Tuning a nanobody against a pyridoxamine 5'-phosphate oxidase domain protein

An arginine on a loop gives this binding site a distinctive positive charge, in a surface that also includes small strand residues and tyrosine-bearing helices. The target is a pyridoxamine 5'-phosphate oxidase N-terminal domain-containing protein from Actinomycetes, and the binder was a 113-residue nanobody. All structures and binding outcomes described here were computed rather than measured.

Target sequence: MADDTYDPRTLIADSSLGILATIRANGLPQLSPVTTVYDRDADTVLVSMTAGRAKTVNLRRDPRAAVEFTSADGYTWATAEGAVTLTGPGTEPDGPEVDALVEYYRRGAGEHPDWDEYRSVMVSDRRVLMTLHIERVYGEKLR

Starting nanobody: DVQLQASGGGSVQAGGSLRLSCVASQNLLSSFFVGWYRQVPGSQRERVALIIFRKIEYAGSVEGRFTISRDNAKNSIYLQMNNLKPEDSAVYYCRALIDEDYWGQGTQVTVSS

Predicted starting complex, target first:
Amino acid sequence: MADDTYDPRTLIADSSLGILATIRANGLPQLSPVTTVYDRDADTVLVSMTAGRAKTVNLRRDPRAAVEFTSADGYTWATAEGAVTLTGPGTEPDGPEVDALVEYYRRGAGEHPDWDEYRSVMVSDRRVLMTLHIERVYGEKLR
Amino acid sequence: DVQLQASGGGSVQAGGSLRLSCVASQNLLSSFFVGWYRQVPGSQRERVALIIFRKIEYAGSVEGRFTISRDNAKNSIYLQMNNLKPEDSAVYYCRALIDEDYWGQGTQVTVSS
């Protein structure tokens, strides 16, 4: 029986792994697992990705996206839908694009033991921050 | 393209120990999700141990006996397995989510009673 007191944002906040759906040029969905951070105050889902990957290219063309989350036992799920903004890739370790990736890590994990190394890798790996601005959330808890 | 190379499996008597290693062909600092899974023939692949950001999770059946770790300088993920039991026999797969989901080829662990 579905739990009608269930708030899908609870699972989103408790999750660090989701499935991102982006829109390919031919209109078909492209699905991939991503590591997520939920910002409750901004109501956004943050994802770090590499500039040249299919998901990133798709989002630059069409910013509509969804992220789905499913609990380990499969009986609780949530989907967040909305529009995406992309930040990066940055070319300066101390620049604002890399600052955004530092904040992503800080929100997900706290302080990194070596921020200088982290910042350098974000530049060399051409990392981009996806921010999903949530417009709709839905989901169900079945037990 | 990223490749994960798993090693360290083998045969051991019950009560013994093994240390599994998984070496990535790329820098793991961008990977915030790494783990070990295992599978016996005829069963679904099951989660053994995960690192998600700084949070570590273990399957109940291995907690207290197994320890997952990572060494970013060596681009490596490890699973220290102590007090092994026959039910731990399986193929063990490492996993890393970098820019896509990557899996190692597996390494066999066989525990005899």
């Amino acid at each position: 029986m579905a739990d009608d007191t269930y708030d899908p944002r609870t699972l989103i906040a408790d999750s660090s792994l989701g499935i991102l759906a982006t829109i390919r040029a031919n209109g078909l969905p492209q699905l991939s697992p991503v590591t997520t951070v939920y910002d409750r105050d901004a109501d956004t889902v943050l994802v770090s990705m590499t500039a040249g990957r299919a998901k990133t290219v798709n989002l630059r063309r069409d910013p509509r996206a969804a992220v789905e989350f499913t609990s380990a036992d499969g009986y609780t799920w949530a989907t967040a839908e909305g529009a995406v903004t992309l930040t990066g890739p940055g070319t300066e370790p101390d620049g604002p694009e890399v600052d955004a990736l530092v904040e992503y890590y800080r929100r997900g994990a706290g302080e990194h033991p070596d921020w200088d190394e982290y910042r350098s890798v974000m530049v060399s790996d051409r990392r981009v921050l996806m921010t999903l601005h949530i417009e709709r959330v839905y989901g169900e808890k079945l037990r | 393209d990223v490749q994960l190379q798993a090693s360290g499996g083998g045969s051991v008597q019950a009560g013994g120990s093994l240390r599994l290693s998984c070496v990535a062909s790329q820098n793991l600092l961008s990977s915030f999700f790494v783990g070990w899974y295992r599978q016996v023939p005829g069963s679904q692949r099951e989660r053994v141990a995960l690192i998600i950001f700084r949070k570590i999770e273990y399957a109940g059946s291995v907690e207290g006996r197994f320890t997952i770790s990572r060494d970013n300088a060596k681009n490596s993920i490890y699973l220290q397995m102590n007090n092994l039991k026959p039910e731990d026999s399986a193929v063990y797969y490492c996993r890393a989510l970098i820019d896509e989901d990557y899996w190692g080829q597996g390494t066999q662990v066989t525990v005899s009673s």

Residues are numbered sequentially along each chain, with no antibody numbering scheme. In the starting model, the binder's CDR1 loop laid Leu29 against target Glu117 and Val121, hydrogen-bonded through Ser30 to target Asp125, and set Phe32 among target Thr35, Tyr104, Tyr105 and Tyr118. From CDR2, Phe53 covered a patch formed by target Ser16, Thr35, Val37, Tyr104, Gly108 and Ala109. From CDR3, Leu97 rested on target Pro33 and Val34, while Asp99 made a salt bridge with the target's loop arginine, Arg53. Each candidate was built on and compared with the current lead, initially this design.

The first candidate, Y102F, was predicted to be harmless but offered no gain. Binder Tyr102 in CDR3 had hydrogen-bonded to target Arg53, which phenylalanine, lacking the hydroxyl, only grazed. Meanwhile, binder Glu100 gained a salt bridge to that arginine and Asp99 gained hydrogen bonds to target Thr50, perhaps offsetting the loss. The mutation was not kept.

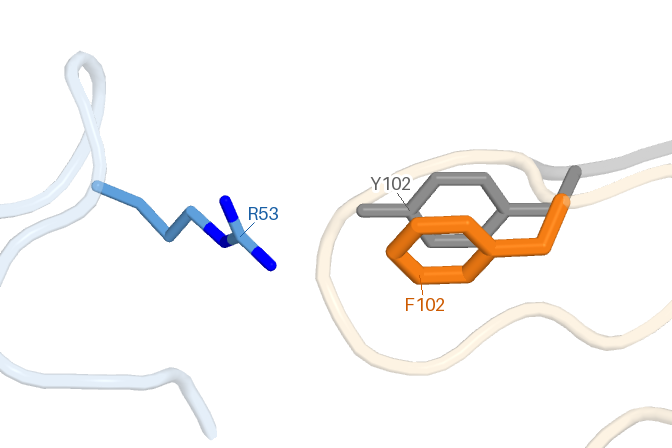
Y102F beside target Arg53, with the old side chain in gray, the new one in orange and the target in blue. Only one of the repeated predictions is pictured each time, with dashes for its possible hydrogen bonds; the text goes by what most predictions agree on, which may be fewer bonds.

F53L+D101H was predicted to be very harmful. It replaced the broad CDR2 ring with a smaller, branched side chain and removed a CDR3 acid that lay against target Pro33. The nanobody could no longer be placed reliably on the target, so there were no new contacts to interpret, and neither mutation could be singled out.

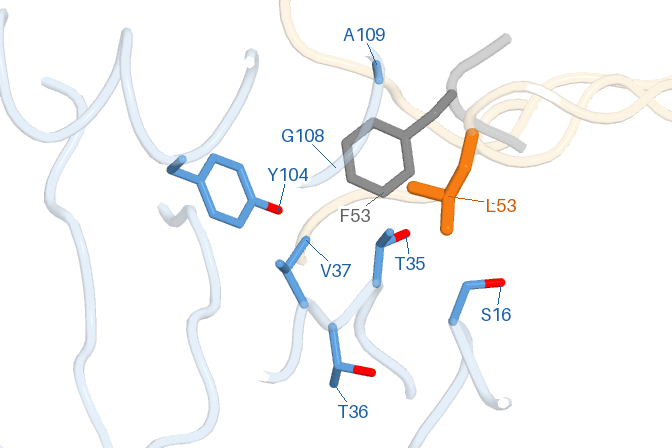
F53L among target Ser16, Thr35, Val37, Tyr104, Gly108 and Ala109.

Next came F33L+I52L, which was expected to help. In CDR1, Leu33 preserved the phenylalanine's contact with target Leu17, so an aromatic ring seemed unnecessary there. In CDR2, Leu52 settled against target Ser16, which isoleucine had hardly reached. Leucine branches farther from the backbone, which may have improved the fit, although the two mutations were not tested separately. Despite losing the contact between binder Asp101 and target Pro33, this candidate became the current lead.

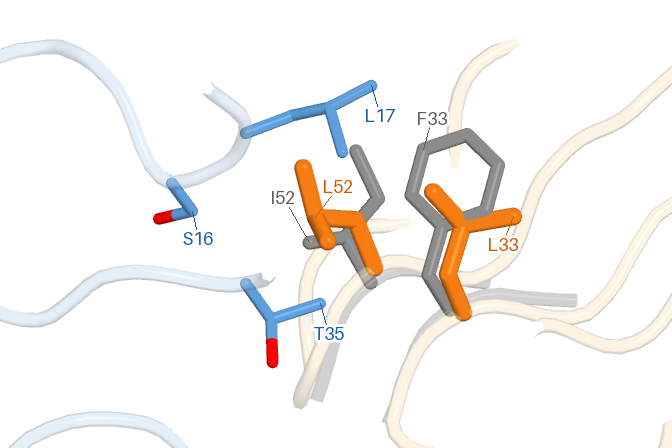
F33L+I52L near target Ser16, Leu17 and Thr35.

L29I was predicted to boost binding. The CDR1 isoleucine retained leucine's contacts with target Glu117 and Val121 and added Tyr118 on the same helix. Because the two side chains are equal in size and similarly hydrophobic, the gain probably came from shape. Ile29 joined Leu33 and Leu52 in the current lead.

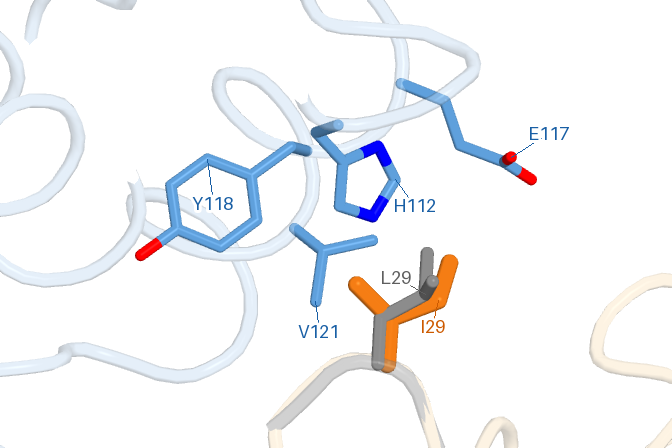
L29I with target His112, Glu117, Tyr118 and Val121.

The pair F53A+R54K was expected to hurt. Alanine only skimmed the patch that binder Phe53 had covered. Lys54 stayed against target Ala109 but lacked the arginine's hydrogen bonds to the backbone of Ala109 and Glu111. CDR1 changed too: Phe32 picked up target Val37 and Gly108 while leaving Tyr118, and Ser30 lost target Asp125 and Arg127. The loop may have shifted toward the vacated space at the expense of its own contacts.

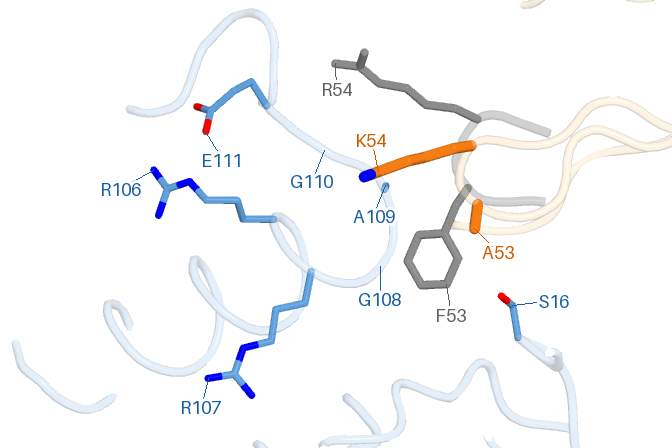
F53A+R54K alongside target Ser16 and the stretch from Arg106 to Glu111.

S30W+L97K+I98L was predicted to diminish binding sharply, and it yielded no dependable model of the complex. Tryptophan put a bulky ring where binder Ser30 had bonded to target Asp125, and lysine put a charge where Leu97 had met the nonpolar target Pro33. Either seemed a likelier cause than the mild change at binder Ile98, which had little target contact, but their effects could not be separated.

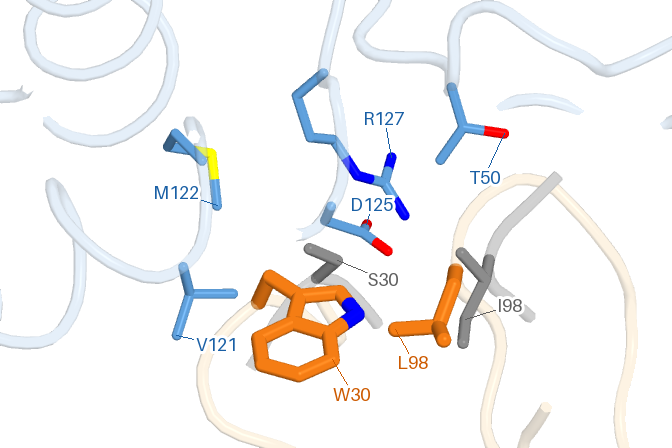
S30W and I98L with target Thr50, Val121, Met122, Asp125 and Arg127.

On its own, I29G was predicted to be very harmful. Removing the side chain erased its contacts with target Glu117, Tyr118 and Val121, while binder Asn27 lost Val121 and Ser30 lost Asp125 and Arg127. New hydrogen bonds, from the glycine backbone to target His112 and from Asn27 to target Glu117, did not compensate. This suggested that a hydrophobic side chain here anchored CDR1 to the helix, and glycine's flexibility may have added to the cost.

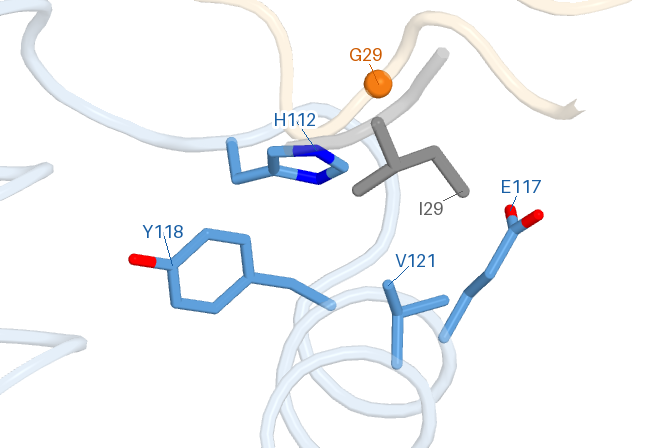
I29G next to target His112, Glu117, Tyr118 and Val121.

The candidate carrying I29N+S30W+F53L was expected to hurt badly. It made the CDR1 anchor polar, swapped the neighboring hydrogen-bonding serine for a large ring, and trimmed the CDR2 phenylalanine. No trustworthy binding geometry emerged, leaving each mutation's share of the damage unknown.

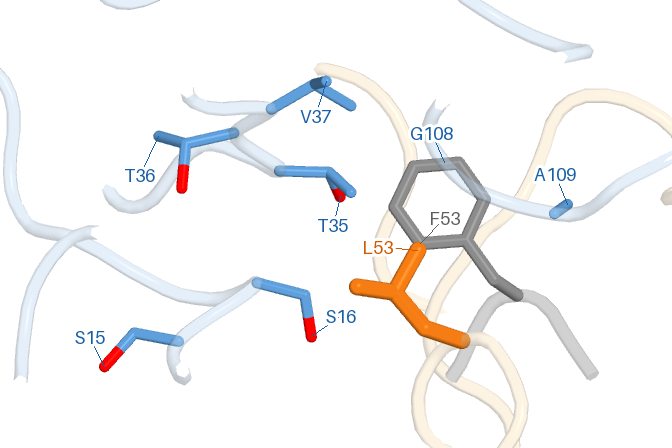
F53L with target Ser15, Ser16, Thr35, Val37, Gly108 and Ala109.

With F53Y+I98V, binding was predicted to diminish greatly. Binder Tyr53 kept much of the phenylalanine's footprint and hydrogen-bonded to the backbone of target Thr36, but gave up Thr35 and Tyr104. Binder Phe32 also lost target Tyr118, and Ser30 lost its packing against Arg127. Val98, like the isoleucine before it, was marginal to the interface. Accommodating the hydroxyl may have displaced the ring, though these contacts did not fully explain so large a drop.

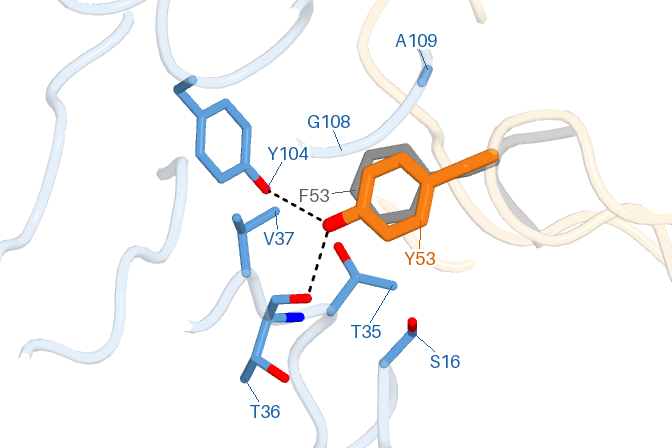
F53Y amid target Ser16, Thr35, Thr36, Val37, Tyr104 and Ala109.

L33I+F53L+I98G was predicted to be strongly harmful, with no credible placement on the target. The mutations altered the binder's contact with target Leu17, removed the CDR2 ring and possibly loosened CDR3 with a glycine. Every candidate containing F53L had fared poorly, but always with other mutations present, so the evidence against leucine remained circumstantial.

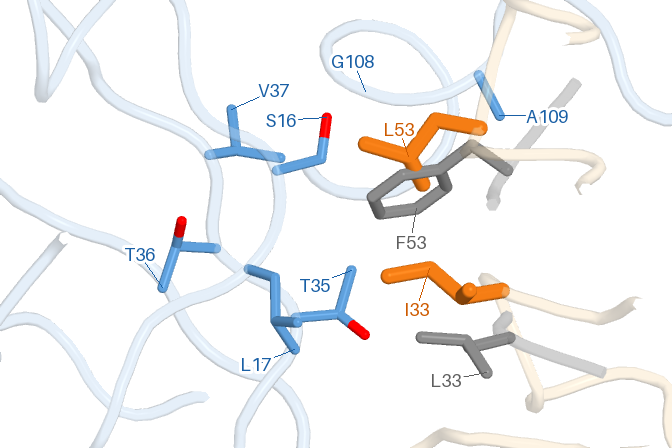
L33I and F53L near target Ser16, Leu17, Thr35, Val37 and Ala109.

S30A+F32M was predicted to be harmless, performing about as well as the current lead without replacing it. Binder Ala30 still touched target Arg127 but could not hydrogen-bond to Asp125. Met32 kept target Thr35 and Tyr105 while dropping Tyr104 and Tyr118, and binder Asp99 lost contacts that included a salt bridge to target Arg127. Apparently neither the serine hydroxyl nor this aromatic ring was essential, with flexible, hydrophobic methionine serving as an adequate substitute for the ring.

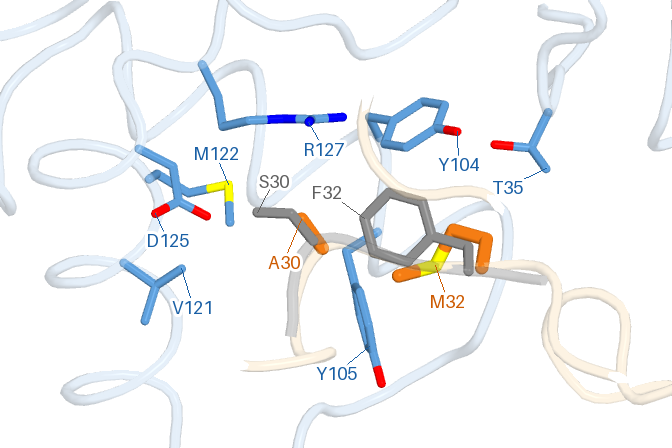
S30A+F32M with target Thr35, Tyr104, Tyr105, Asp125 and Arg127.

F53A alone was predicted to diminish binding. Alanine made only faint contact with target Ser16 and Gly108. As before, binder Phe32 reached target Val37 and Gly108, while Ser30 let go of Asp125 and Arg127. With binder Arg54 unchanged, this showed that removing the ring was enough to set the current lead back.

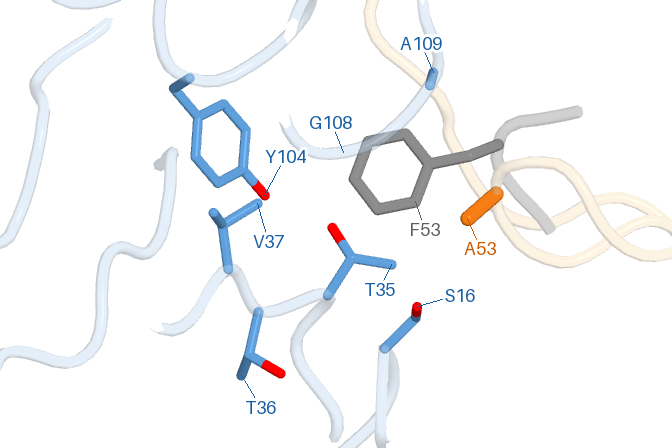
F53A facing target Ser16, Thr35, Val37, Tyr104, Gly108 and Ala109.

The combination F32I+D99W was expected to hurt severely. In the current lead, binder Asp99 formed salt bridges with target Arg53 and Arg127, hydrogen-bonded to Thr50, and used its backbone to bond to Lys55. A large neutral ring was probably ill suited to that polar, positive pocket. However, isoleucine also replaced Phe32 among the target tyrosines, and the modelled complex was too uncertain to assign the blame.

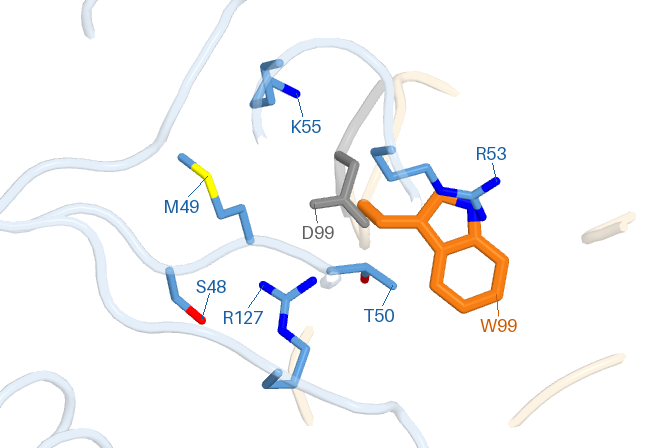
D99W laid onto the earlier design's pose, with target Ser48, Met49, Thr50, Arg53, Lys55 and Arg127.

L33V+R95K+D99E was predicted to be very harmful. Each mutation preserved chemical class, yet no convincing bound arrangement was found. Glutamate's extra methylene may have pushed the charge past the position where Asp99 fitted. The shorter valine facing target Leu17 could also have contributed, as could the loss of binder Arg95, though it had only brushed target Pro33.

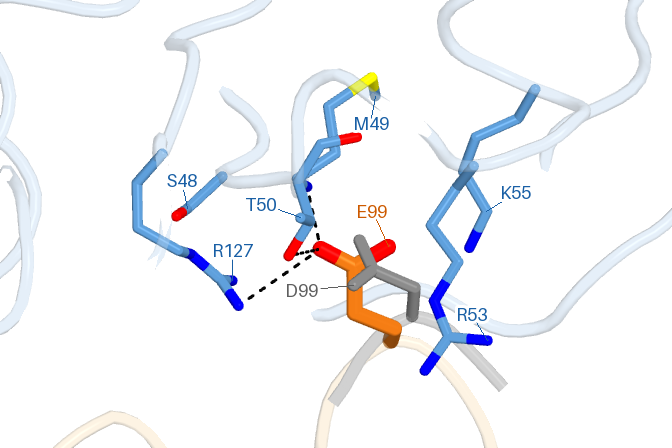
D99E among target Ser48, Met49, Thr50, Arg53, Lys55 and Arg127.

F32M+F53A+E100D was predicted to be helpful. Binder Ala53 again contributed little contact, but Met32 now reached target Gly108 and Ala109, formerly covered by Phe53, while holding Thr35, Tyr104 and Tyr105. In CDR3, Asp100 formed a salt bridge with target Arg53, which the longer glutamate had scarcely engaged, and binder Asp1 lost its own bridge to that residue. Binder Ser30 moved its hydrogen bond from target Asp125 to Arg127, Leu52 gained target Leu17, and the Ile29 backbone bonded to target His112.

A mutation expected to hurt alone thus formed part of an improvement. Methionine may have adapted to the freed space better than a rigid phenylalanine, or the new salt bridge may have outweighed the loss, and no candidate distinguished these explanations. All three mutations entered the current lead.

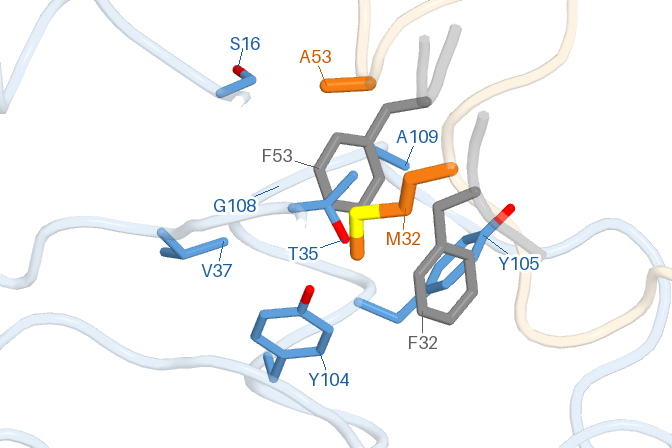
F32M and F53A with target Ser16, Thr35, Tyr104, Tyr105, Gly108 and Ala109.

L52M+R54S+Y102T was predicted to diminish binding substantially. Binder Met52 kept target Ser16 but lost Leu17. Ser54 lacked the arginine's hydrogen bonds to the backbone of target Arg106 and Arg107 and hardly reached Ala109, while Thr102 gave up an already faint contact with target Arg53. Arginine suits the exposed carbonyls near the end of a helix, so its removal was a plausible, though unproven, main cause. The current lead was retained.

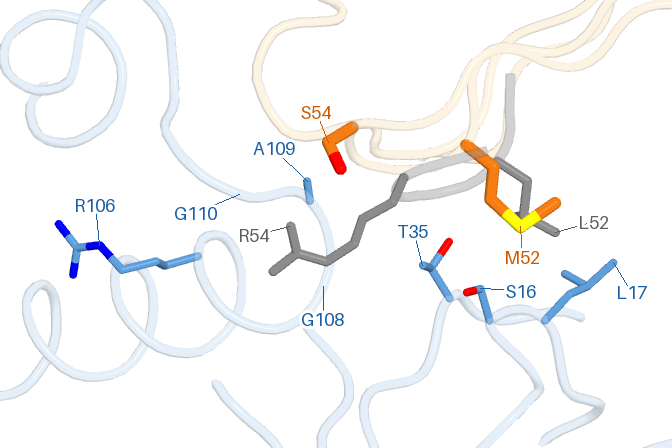
L52M and R54S beside target Ser16, Leu17, Arg106, Gly108 and Ala109.

The best design overall carried L29I+F32M+F33L+I52L+F53A+E100D. It was predicted to bind far better than the starting nanobody, and its interface was modelled with confidence.

Final nanobody: DVQLQASGGGSVQAGGSLRLSCVASQNLISSMLVGWYRQVPGSQRERVALILARKIEYAGSVEGRFTISRDNAKNSIYLQMNNLKPEDSAVYYCRALIDDDYWGQGTQVTVSS

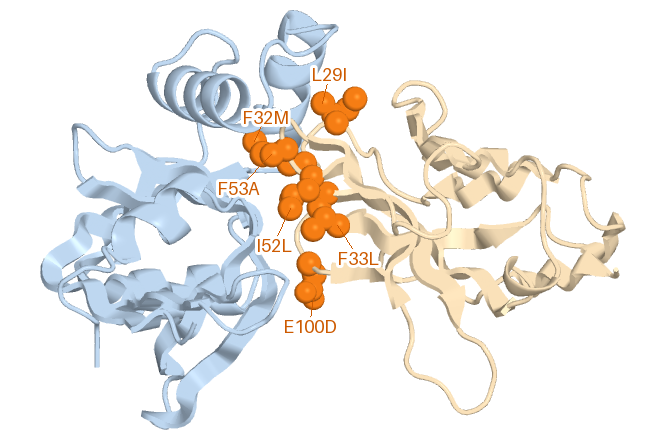
The whole final complex, with the target in pale blue, the binder in pale orange and the side chains that differ from the start as orange spheres.

The predictions favored a binder with well-fitted hydrophobic side chains in CDR1 and CDR2: isoleucine at 29 against the target helix bearing Tyr118 and Val121, methionine or phenylalanine at 32 beside target Tyr104 and Tyr105, and leucines at 33 and 52 over target Ser16 and Leu17. Binder positions 32 and 53 were best chosen together, since Phe53 was preferred alongside Phe32, whereas Ala53 was favored only in the company of Met32 and Asp100. The preferred interface also kept binder Arg54 against the target backbone and Leu97 on target Pro33, with short acids at 99 and 100 facing target Arg53.

The clearest change to avoid was stripping the side chain from binder position 29. On the weaker evidence of combined mutations, the predictions also disfavored a bulky residue at 30, where serine or alanine sufficed, as well as leucine or tyrosine at 53, serine at 54, lysine at 97, and side chains larger than aspartate at 99.